Scientist: The site on transcription elongation factor GreA mixes acidic side chains with aromatic rings and prolines. How does a minibinder cover the greasy parts while accommodating the charges?

The target: MATNKEVVLTYEGLQKLEQELENLKTVKRREVAERIKQALSFGDISENSEYDEAKNEQAYIEGRIFQLENMLKNAKVIDEEDIQTDVVSIGSKVKVLDMEFDEEVEYYIVGSTEADPSQYKISNESPVGKALIGGKIGDIVEVTVPDGVIKFKILEIRK

The starting binder: MNKVERMFARHFKNEEEREEALAFVRRRYERQVEKLRRRGKELSEEALERLFYRFLIEFLFIYLKGPEFEEEQ

Modelled complex:
């Protein structure tokens, strides 16, 4: 598992990863260790099952910690001073009109590790994210899809 | 399950993540259906299905790295 690819993060994204890492190292790691200790204090088959579950969770927690430490080591944080309001870039908040469905939506353009549909955060590496990068207010961005074309008109760009 | 639904499902490692994504798509779809109904439009069951699948495709192209349609043909 030797990837050295840069992880592009917003400042908010960096803070969230750091908070997750801290919680895993200072809270979750301790909690699962206590579960393992308690499981070992019992001596029947049901106690072995709890031990196995706790060990599986421990492996997940340690794996996630490793992943997060590697991502933070390779992080490149977007400089907010470099984000402009006249052209879409990674880190931009872009209000668009979905021209097919007459629907206004604001997307936050982020690195792929921060993408989150529930918060309208789209990856700069998605087809639509890539197409928006470099766009200006008033531009109509088109992305060909199997059943047609996605057409977004850029309405507003903010930081 | 058709090709789009299978391809959509493949982007998720577990059922919980897949169901969250589907719930997001369904909410957008339902909002659009309600908008059309307020304008007095009646949509056949086939038209409703096509609309839902269009939103699945848009989800993939907006939020994910892109579909692997070329590799599945």
């Amino acid at each position: 598992m030797a990837t050295n690819k840069e992880v592009v993060l917003t400042y908010e994204g960096l803070q969230k990863l750091e908070q997750e890492l801290e919680n895993l190292k200072t809270v979750k790691r301790r909690e699962v260790a206590e579960r393992i200790k308690q499981a070992l204090s019992f001596g029947d088959i049901s106690e072995n099952s709890e031990y196995d579950e706790a060990k599986n969770e421990q492996a997940y927690i340690e794996g996630r910690i490793f992943q997060l430490e590697n991502m933070l080591k390779n992080a490149k944080v977007i400089d907010e001073e470099d984000i402009q309001t006249d052209v879409v870039s990674i880190g931009s908040k872009v209000k668009v009109l979905d021209m097919e469905f007459d629907e206004e939506v604001e997307y936050y353009i982020v690195g792929s590790t921060e993408a989150d549909p529930s918060q309208y955060k789209i990856s700069n590496e998605s087809p639509v994210g890539k197409a928006l990068i470099g766009g200006k207010i008033g531009d109509i961005v088109e992305v060909t899809v199997p059943d047609g074309v996605i057409k977004f008109k850029i309405l507003e760009i903010r930081k | 399950m058709n090709k789009v639904e299978r391809m959509f499902a493949r982007h998720f490692k577990n059922e919980e993540e897949r169901e969250e994504a589907l719930a997001f798509v369904r909410r957008r779809y339902e909002r659009q259906v309600e908008k059309l109904r307020r304008r007095g439009k009646e949509l056949s069951e086939e038209a409703l299905e096509r609309l839902f699948y269009r939103f699945l495709i848009e989800f993939l192209f907006i939020y994910l790295k892109g579909p692997e349609f070329e590799e599945e043909q």

Colleague: It begins with helix 2 offering arginines to the target's D98 and E103, and helix 3 lying across the hydrophobic residues. All structures and outcomes here are computed predictions, with no binding measured. Residues I name from 98 upward are the target's; lower numbers are the binder's.

Scientist: The first round changes E to Y at position 58, in helix 3.

Colleague: Predicted affinity increases. E58 sat close to the target's D98 and E100, negative against negative. Tyrosine hydrogen-bonds to both and rests against F101, I150 and F152. Relieved repulsion or added contact could explain the gain. Y58 is carried forward.

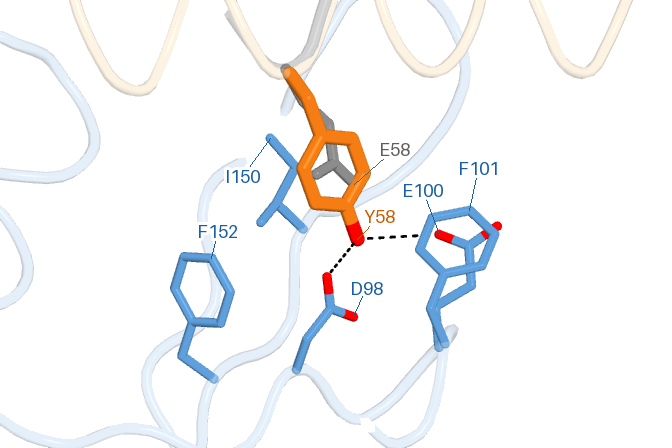
E to Y at 58 near D98, E100 and F101, with the old side chain gray, the new orange and target residues blue. Dashes in these pictures mark polar contacts in a single prediction; some don't hold up in repeat predictions, and the text doesn't count them.

Scientist: What about Q to V at position 32 in helix 2, with Y to I at 58 and Y to L at 63 in helix 3?

Colleague: That is a much poorer predicted binder. V32 trades the target's F101 for E103, I58 only grazes its neighbors, and L63 keeps P117 but loses I122. Backbone hydrogen bonds to S126 and V128 also disappear. No single replacement can be blamed.

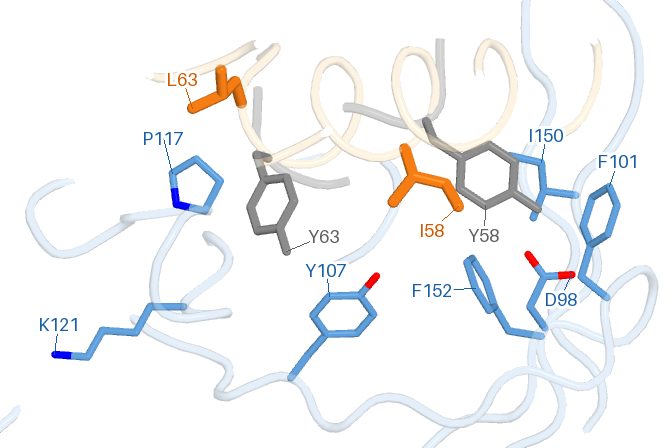
Y to I at 58 and Y to L at 63, with target F101, P117 and I150.

Scientist: Next come Q to R at position 32, F to Q at 61 in helix 3, and F to K at 69 in the tail loop.

Colleague: Predicted affinity falls sharply, and the binder cannot be placed reliably. F61 lay against the target's P127, V145 and P146. Glutamine may suit that nonpolar patch poorly, but the other replacements could matter too.

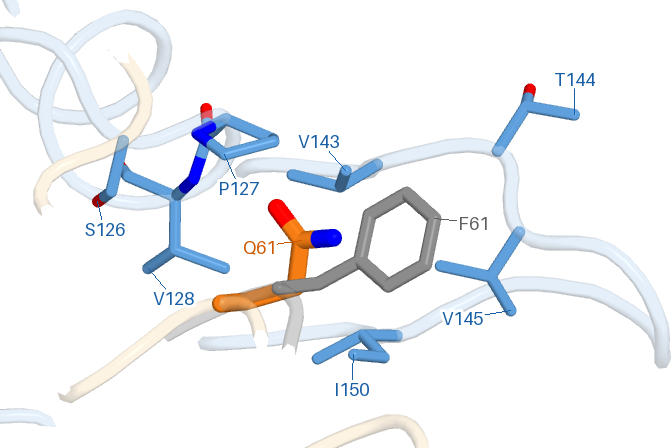
F to Q at 61, overlaid on the earlier pose, near target P127 and V145.

Scientist: Suppose we change R to K at position 28 in helix 2, Q to E at 32, Y to W at 63, and K to I at loop position 65.

Colleague: It is expected to be a far weaker binder. W63 reaches more of the target, including Y107 and Y120, but K28 loses arginine's salt bridges to D98 and E103, and I65 loses the one to E125. Those losses plausibly outweigh the larger ring.

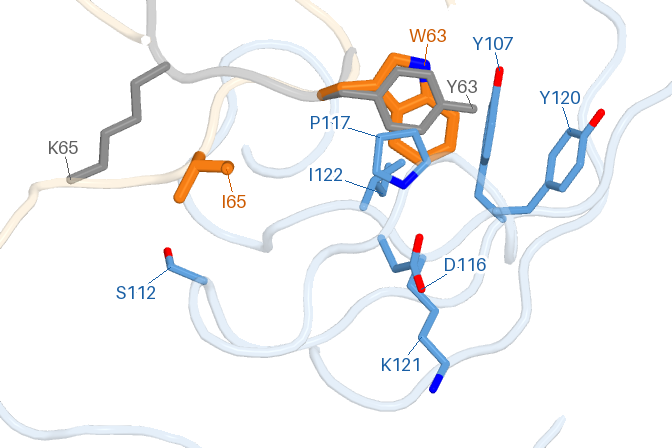
Y to W at 63 and K to I at 65, with target Y107, S112 and Y120.

Scientist: And R to E at position 54 and F to E at 55, both in helix 3, plus K to R at 65?

Colleague: Predicted affinity decreases steeply, with no dependable bound arrangement. R54 paired with the target's E100 and D147, and F55 leaned on F101. Glutamates here probably bring repulsion while removing nonpolar contact.

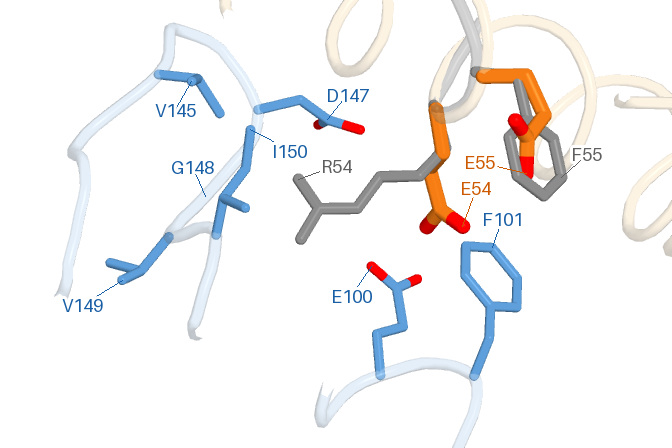
R to E at 54 and F to E at 55, near target E100, F101 and D147.

Scientist: Now take M to W at position 7 in helix 1, F to H at 61, Y to F at 63, and F to M at 69.

Colleague: This is predicted to bind more tightly. H61 retains the target's P127 and V145 and the backbone hydrogen bond with V128. F63 adds Y107 and Y120 to its contacts, M69 settles against P146, and W7 makes no lasting contact. Better nonpolar fit may contribute, though the credit is shared. All four join the best design so far.

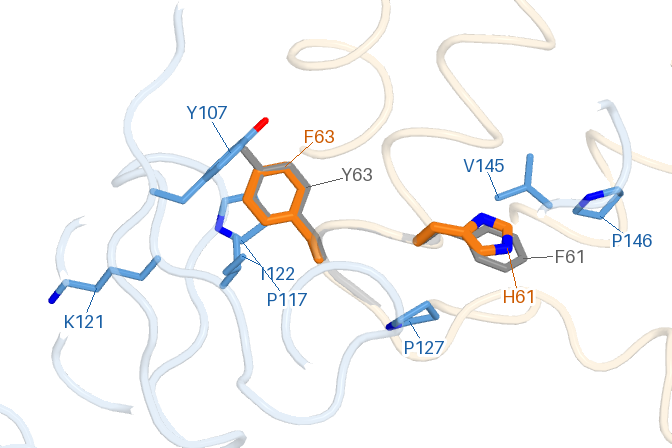
F to H at 61 and Y to F at 63, with target Y107, P117 and P127.

Scientist: What does F to M at position 59, in helix 3, do alone?

Colleague: It makes a much poorer predicted binder. F59 rested on the target's P117, whereas methionine finds no stable contact. Aromatic faces stack well against proline rings, and a flexible chain apparently cannot substitute.

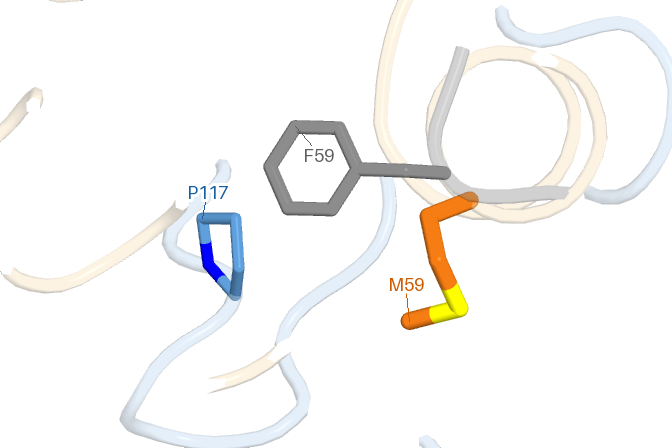
F to M at 59, beside target P117.

Scientist: How about F to L at position 24 and K to Y at 35, both in helix 2, with Y to W at 53 in helix 3?

Colleague: Predicted affinity falls a long way. F24 touched the target's P117 and Y120, K35 hydrogen-bonded to the F101 backbone, and Y53 lay against D147. The variant's placement is too uncertain to say which change matters.

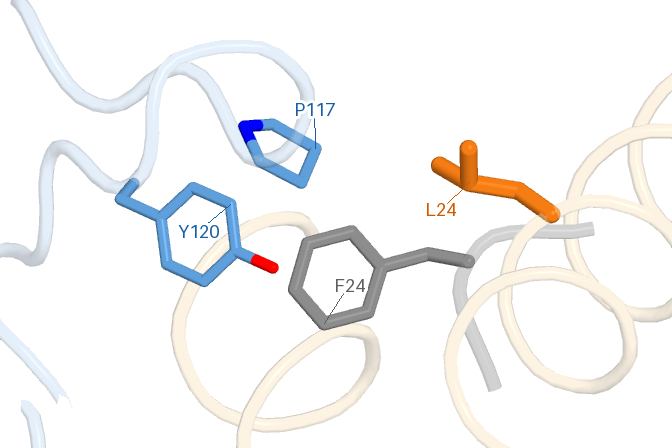
F to L at 24, near target P117 and Y120.

Scientist: Consider Y to A at position 58, K to V at 65, and G to F at neighboring loop position 66.

Colleague: Predicted affinity is about the same, so none is kept. A58 gives up tyrosine's hydrogen bonds and most of its contact. V65 touches the target's E125 without a salt bridge, while F66 gains P127. The new ring may compensate, or tyrosine's contacts may be dispensable.

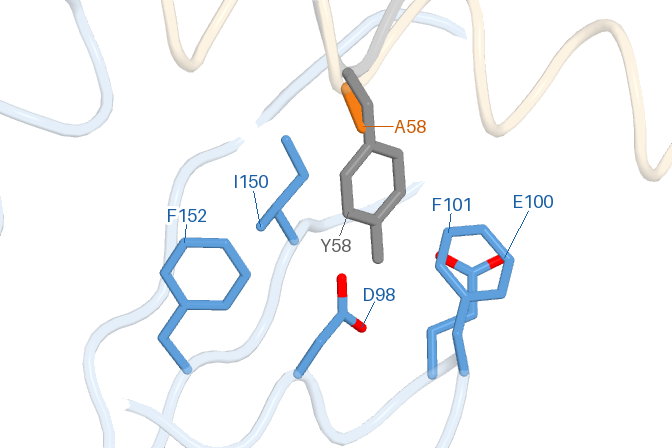
Y to A at 58, with target D98, E100 and I150.

Scientist: Next are F to I at position 24, Y to D at 53, and E to L at 71 in the tail.

Colleague: Together they give a better predicted binder. I24 keeps the target's P117 but loses Y120, D53 leaves D147, and position 71 still has no regular partner. Elsewhere, W7 and H61 gain P146, and K35 reaches the D102 backbone. The replacements' own contacts don't explain the improvement. All three enter the best design so far.

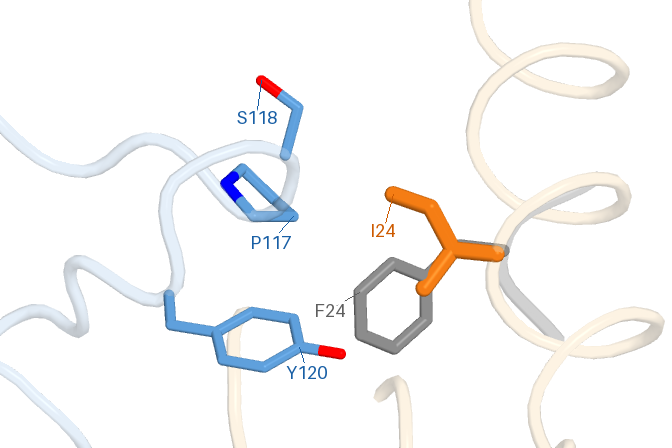
F to I at 24, near target P117 and Y120.

Scientist: What happens with Y to K at position 58?

Colleague: Predicted affinity hardly moves, and Y58 stays. Lysine forms salt bridges with the target's D98 and E100 in place of hydrogen bonds, and still touches F101 and I150. The binder's R28 loses its own bridge to D98, which may offset any gain.

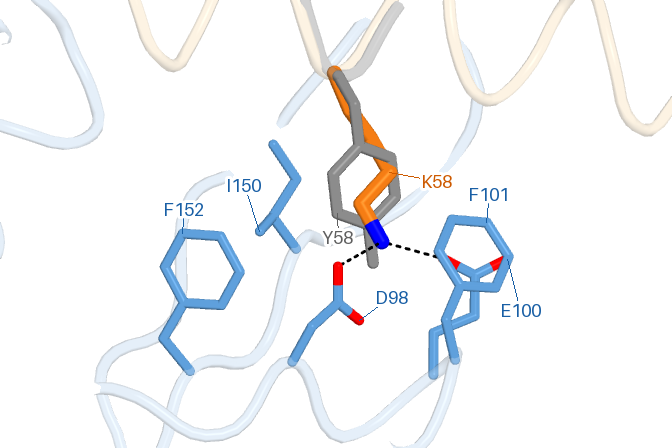
Y to K at 58, with target D98, E100 and F101.

Scientist: And F to Y at position 55?

Colleague: It is expected to bind about as well. The ring stays against the target's F101, and the hydroxyl adds a hydrogen bond to E103. Such a bond competes with water, so it may bring little. F55 remains.

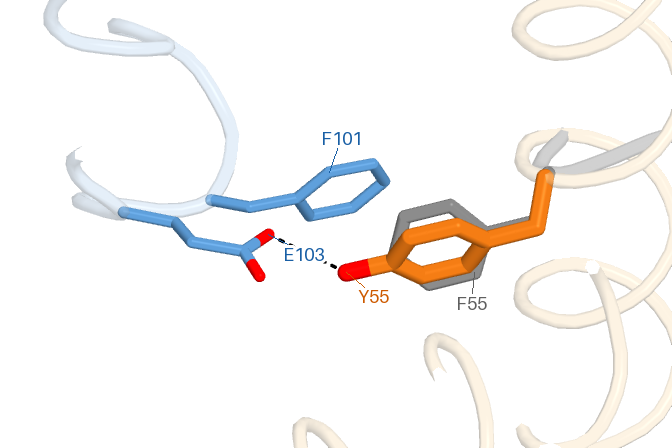
F to Y at 55, beside target F101 and E103.

Scientist: This round has W to F at position 7, R to N at 31 in helix 2, R to H at 54, and H to M at 61.

Colleague: The design is predicted to bind much more weakly. N31 loses the salt bridge to the target's E103, and H54 offers E100 and D147 hydrogen bonds where arginine made salt bridges. F7 and M61 both lose P146. Removing positive charge from an acidic interface is a plausible cause, though not isolated.

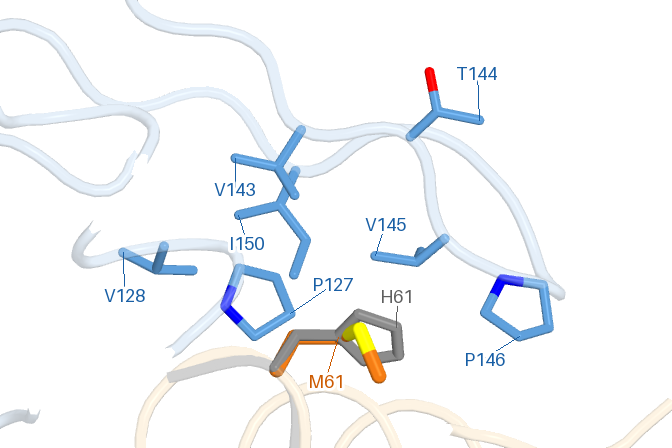
H to M at 61, with target P127, V145 and I150.

Scientist: What of N to T at position 2 near the N-terminus, A to R at 23 in helix 2, and F to Y at 55?

Colleague: Predicted affinity is essentially unchanged. Positions 2 and 23 have no persistent contact before or after, and Y55 meets the target's F101 as phenylalanine did. Nothing is carried forward.

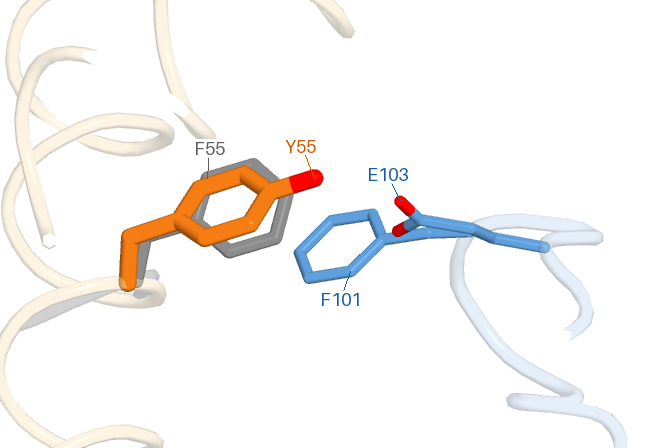
F to Y at 55, near target F101 and E103.

Scientist: Then Q to N at position 32, alone?

Colleague: It is a comparable predicted binder, so Q32 stays. The shorter amide still touches the target's F101 and gains a hydrogen bond to E103, while the binder's K35 loses one to the D102 backbone. These may cancel.

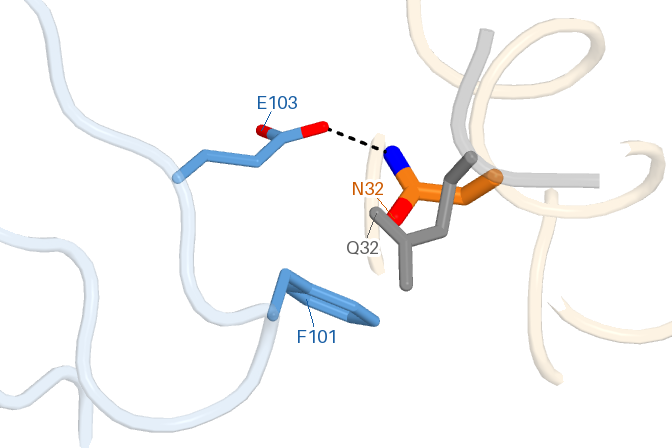
Q to N at 32, with target F101 and E103.

Scientist: Suppose we combine W to L at position 7, R to N at 31, Q to Y at 32, and F to Y at 63.

Colleague: Predicted affinity decreases greatly. Y32 keeps the target's F101 and Y63 adds Y120, but L7 loses P146 and N31 loses E103. Both variants replacing W7 and R31 fare badly, suggesting that at least one of those residues matters.

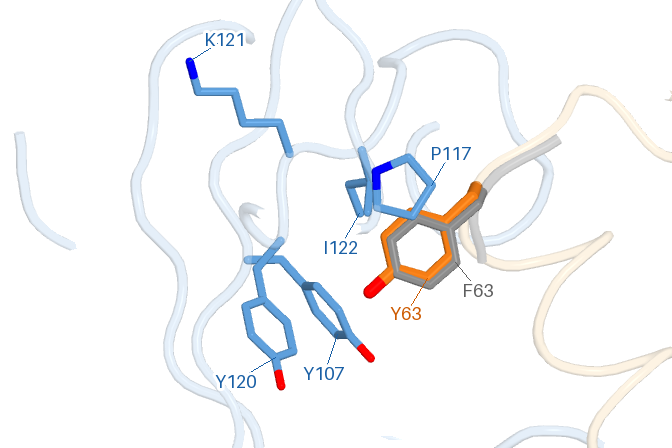
F to Y at 63, near target P117, Y120 and I122.

Scientist: How does Y to M at position 58 fare?

Colleague: Predicted affinity holds level, and tyrosine is retained. Methionine touches the target's F101 and I150 without hydrogen-bonding to the acids. Since lysine also matches tyrosine, the original gain probably came mainly from removing glutamate's charge.

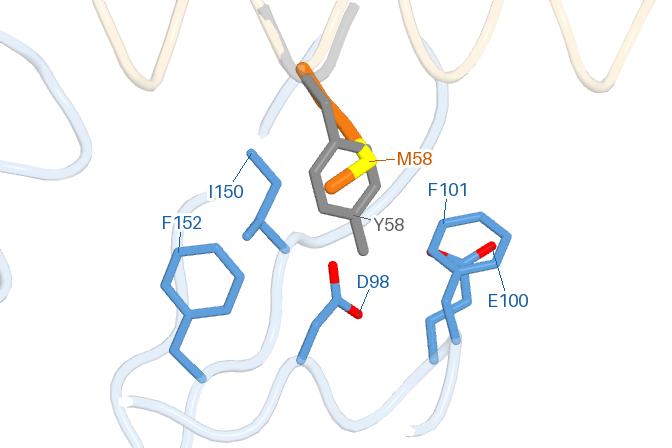
Y to M at 58, with target F101, I150 and F152.

Scientist: Now N to D at loop position 14, L to I at 51 in helix 3, and F to Y at 55.

Colleague: Expected binding is much the same, and these are set aside. Position 14 remains unengaged, I51 meets the target's F101 as leucine did, and Y55 hydrogen-bonds to E103. The contact with F101 seems to tolerate conservative replacements.

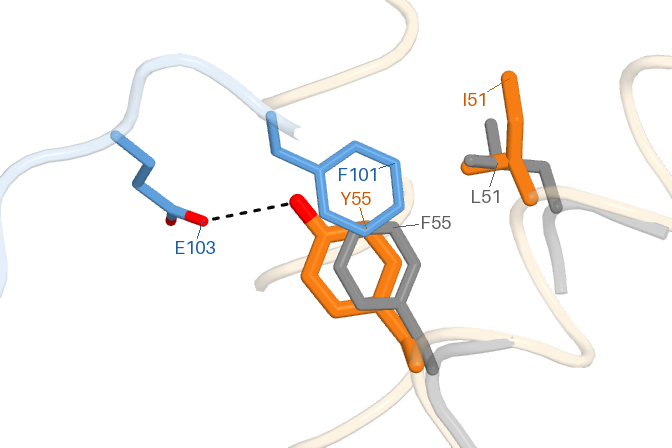
L to I at 51 and F to Y at 55, beside target F101 and E103.

Scientist: And R to L at position 28, F to Y at 55, and K to S at 65?

Colleague: That is expected to be a weaker binder. L28 merely brushes the target's Y120, giving up the salt bridges to D98 and E103, and S65 touches E125 without pairing charges. Y55 is neutral alone, so the lost charges are the likelier cause.

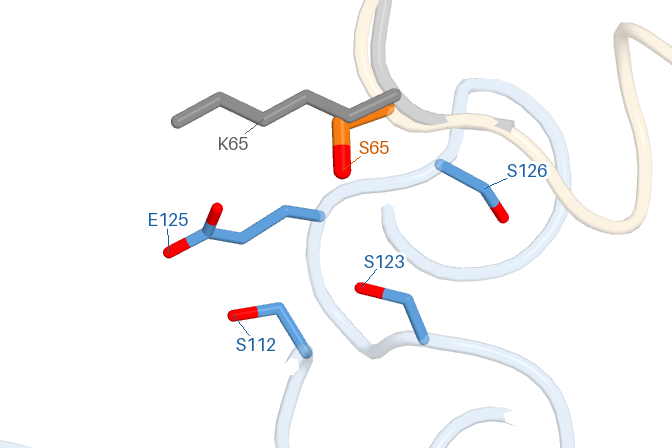
K to S at 65, near target E125 and S126.

Scientist: Which design is best overall?

Colleague: The one from the tenth round, carrying W7, I24, D53, Y58, H61, F63, M69 and L71. It is a far better predicted binder than the start, with a confidently modelled interface.

Its sequence: MNKVERWFARHFKNEEEREEALAIVRRRYERQVEKLRRRGKELSEEALERLFDRFLIYFLHIFLKGPEMELEQ

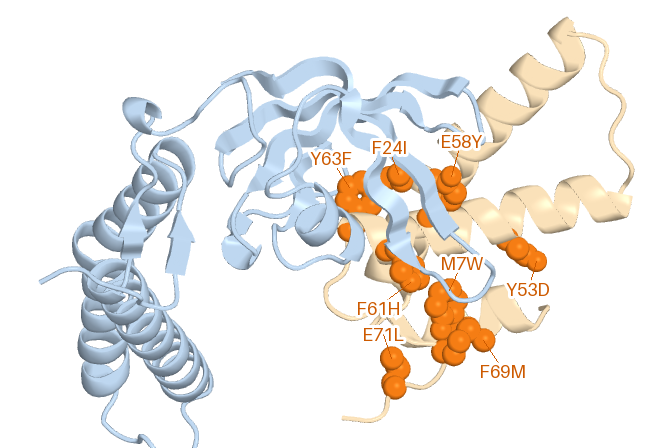
The final complex, with the target pale blue, the binder pale orange and side chains differing from the start as orange spheres.

Scientist: So what does this target want from a binder?

Colleague: The predictions favor positive charges facing its acids and nonpolar side chains covering its rings. Binder R28, R31 and R54 pair with the target's D98, E100, E103 and D147; every variant replacing one fares worse, though always alongside other changes. The clearest single requirement is F59 against the target's P117, where methionine is a poor substitute.

Around the target's F101, they support leucine or isoleucine at binder position 51, phenylalanine or tyrosine at 55, and an amide at 32. Position 58 accepts tyrosine, lysine or methionine. Rings at 61 and 63 cover the target's P127 and P117, while the backbone at 61 and 62 hydrogen-bonds to V128 and S126.

They argue against glutamate at 58, probably against acids at 54 and 55, and against counting on an extra hydrogen bond to raise predicted affinity.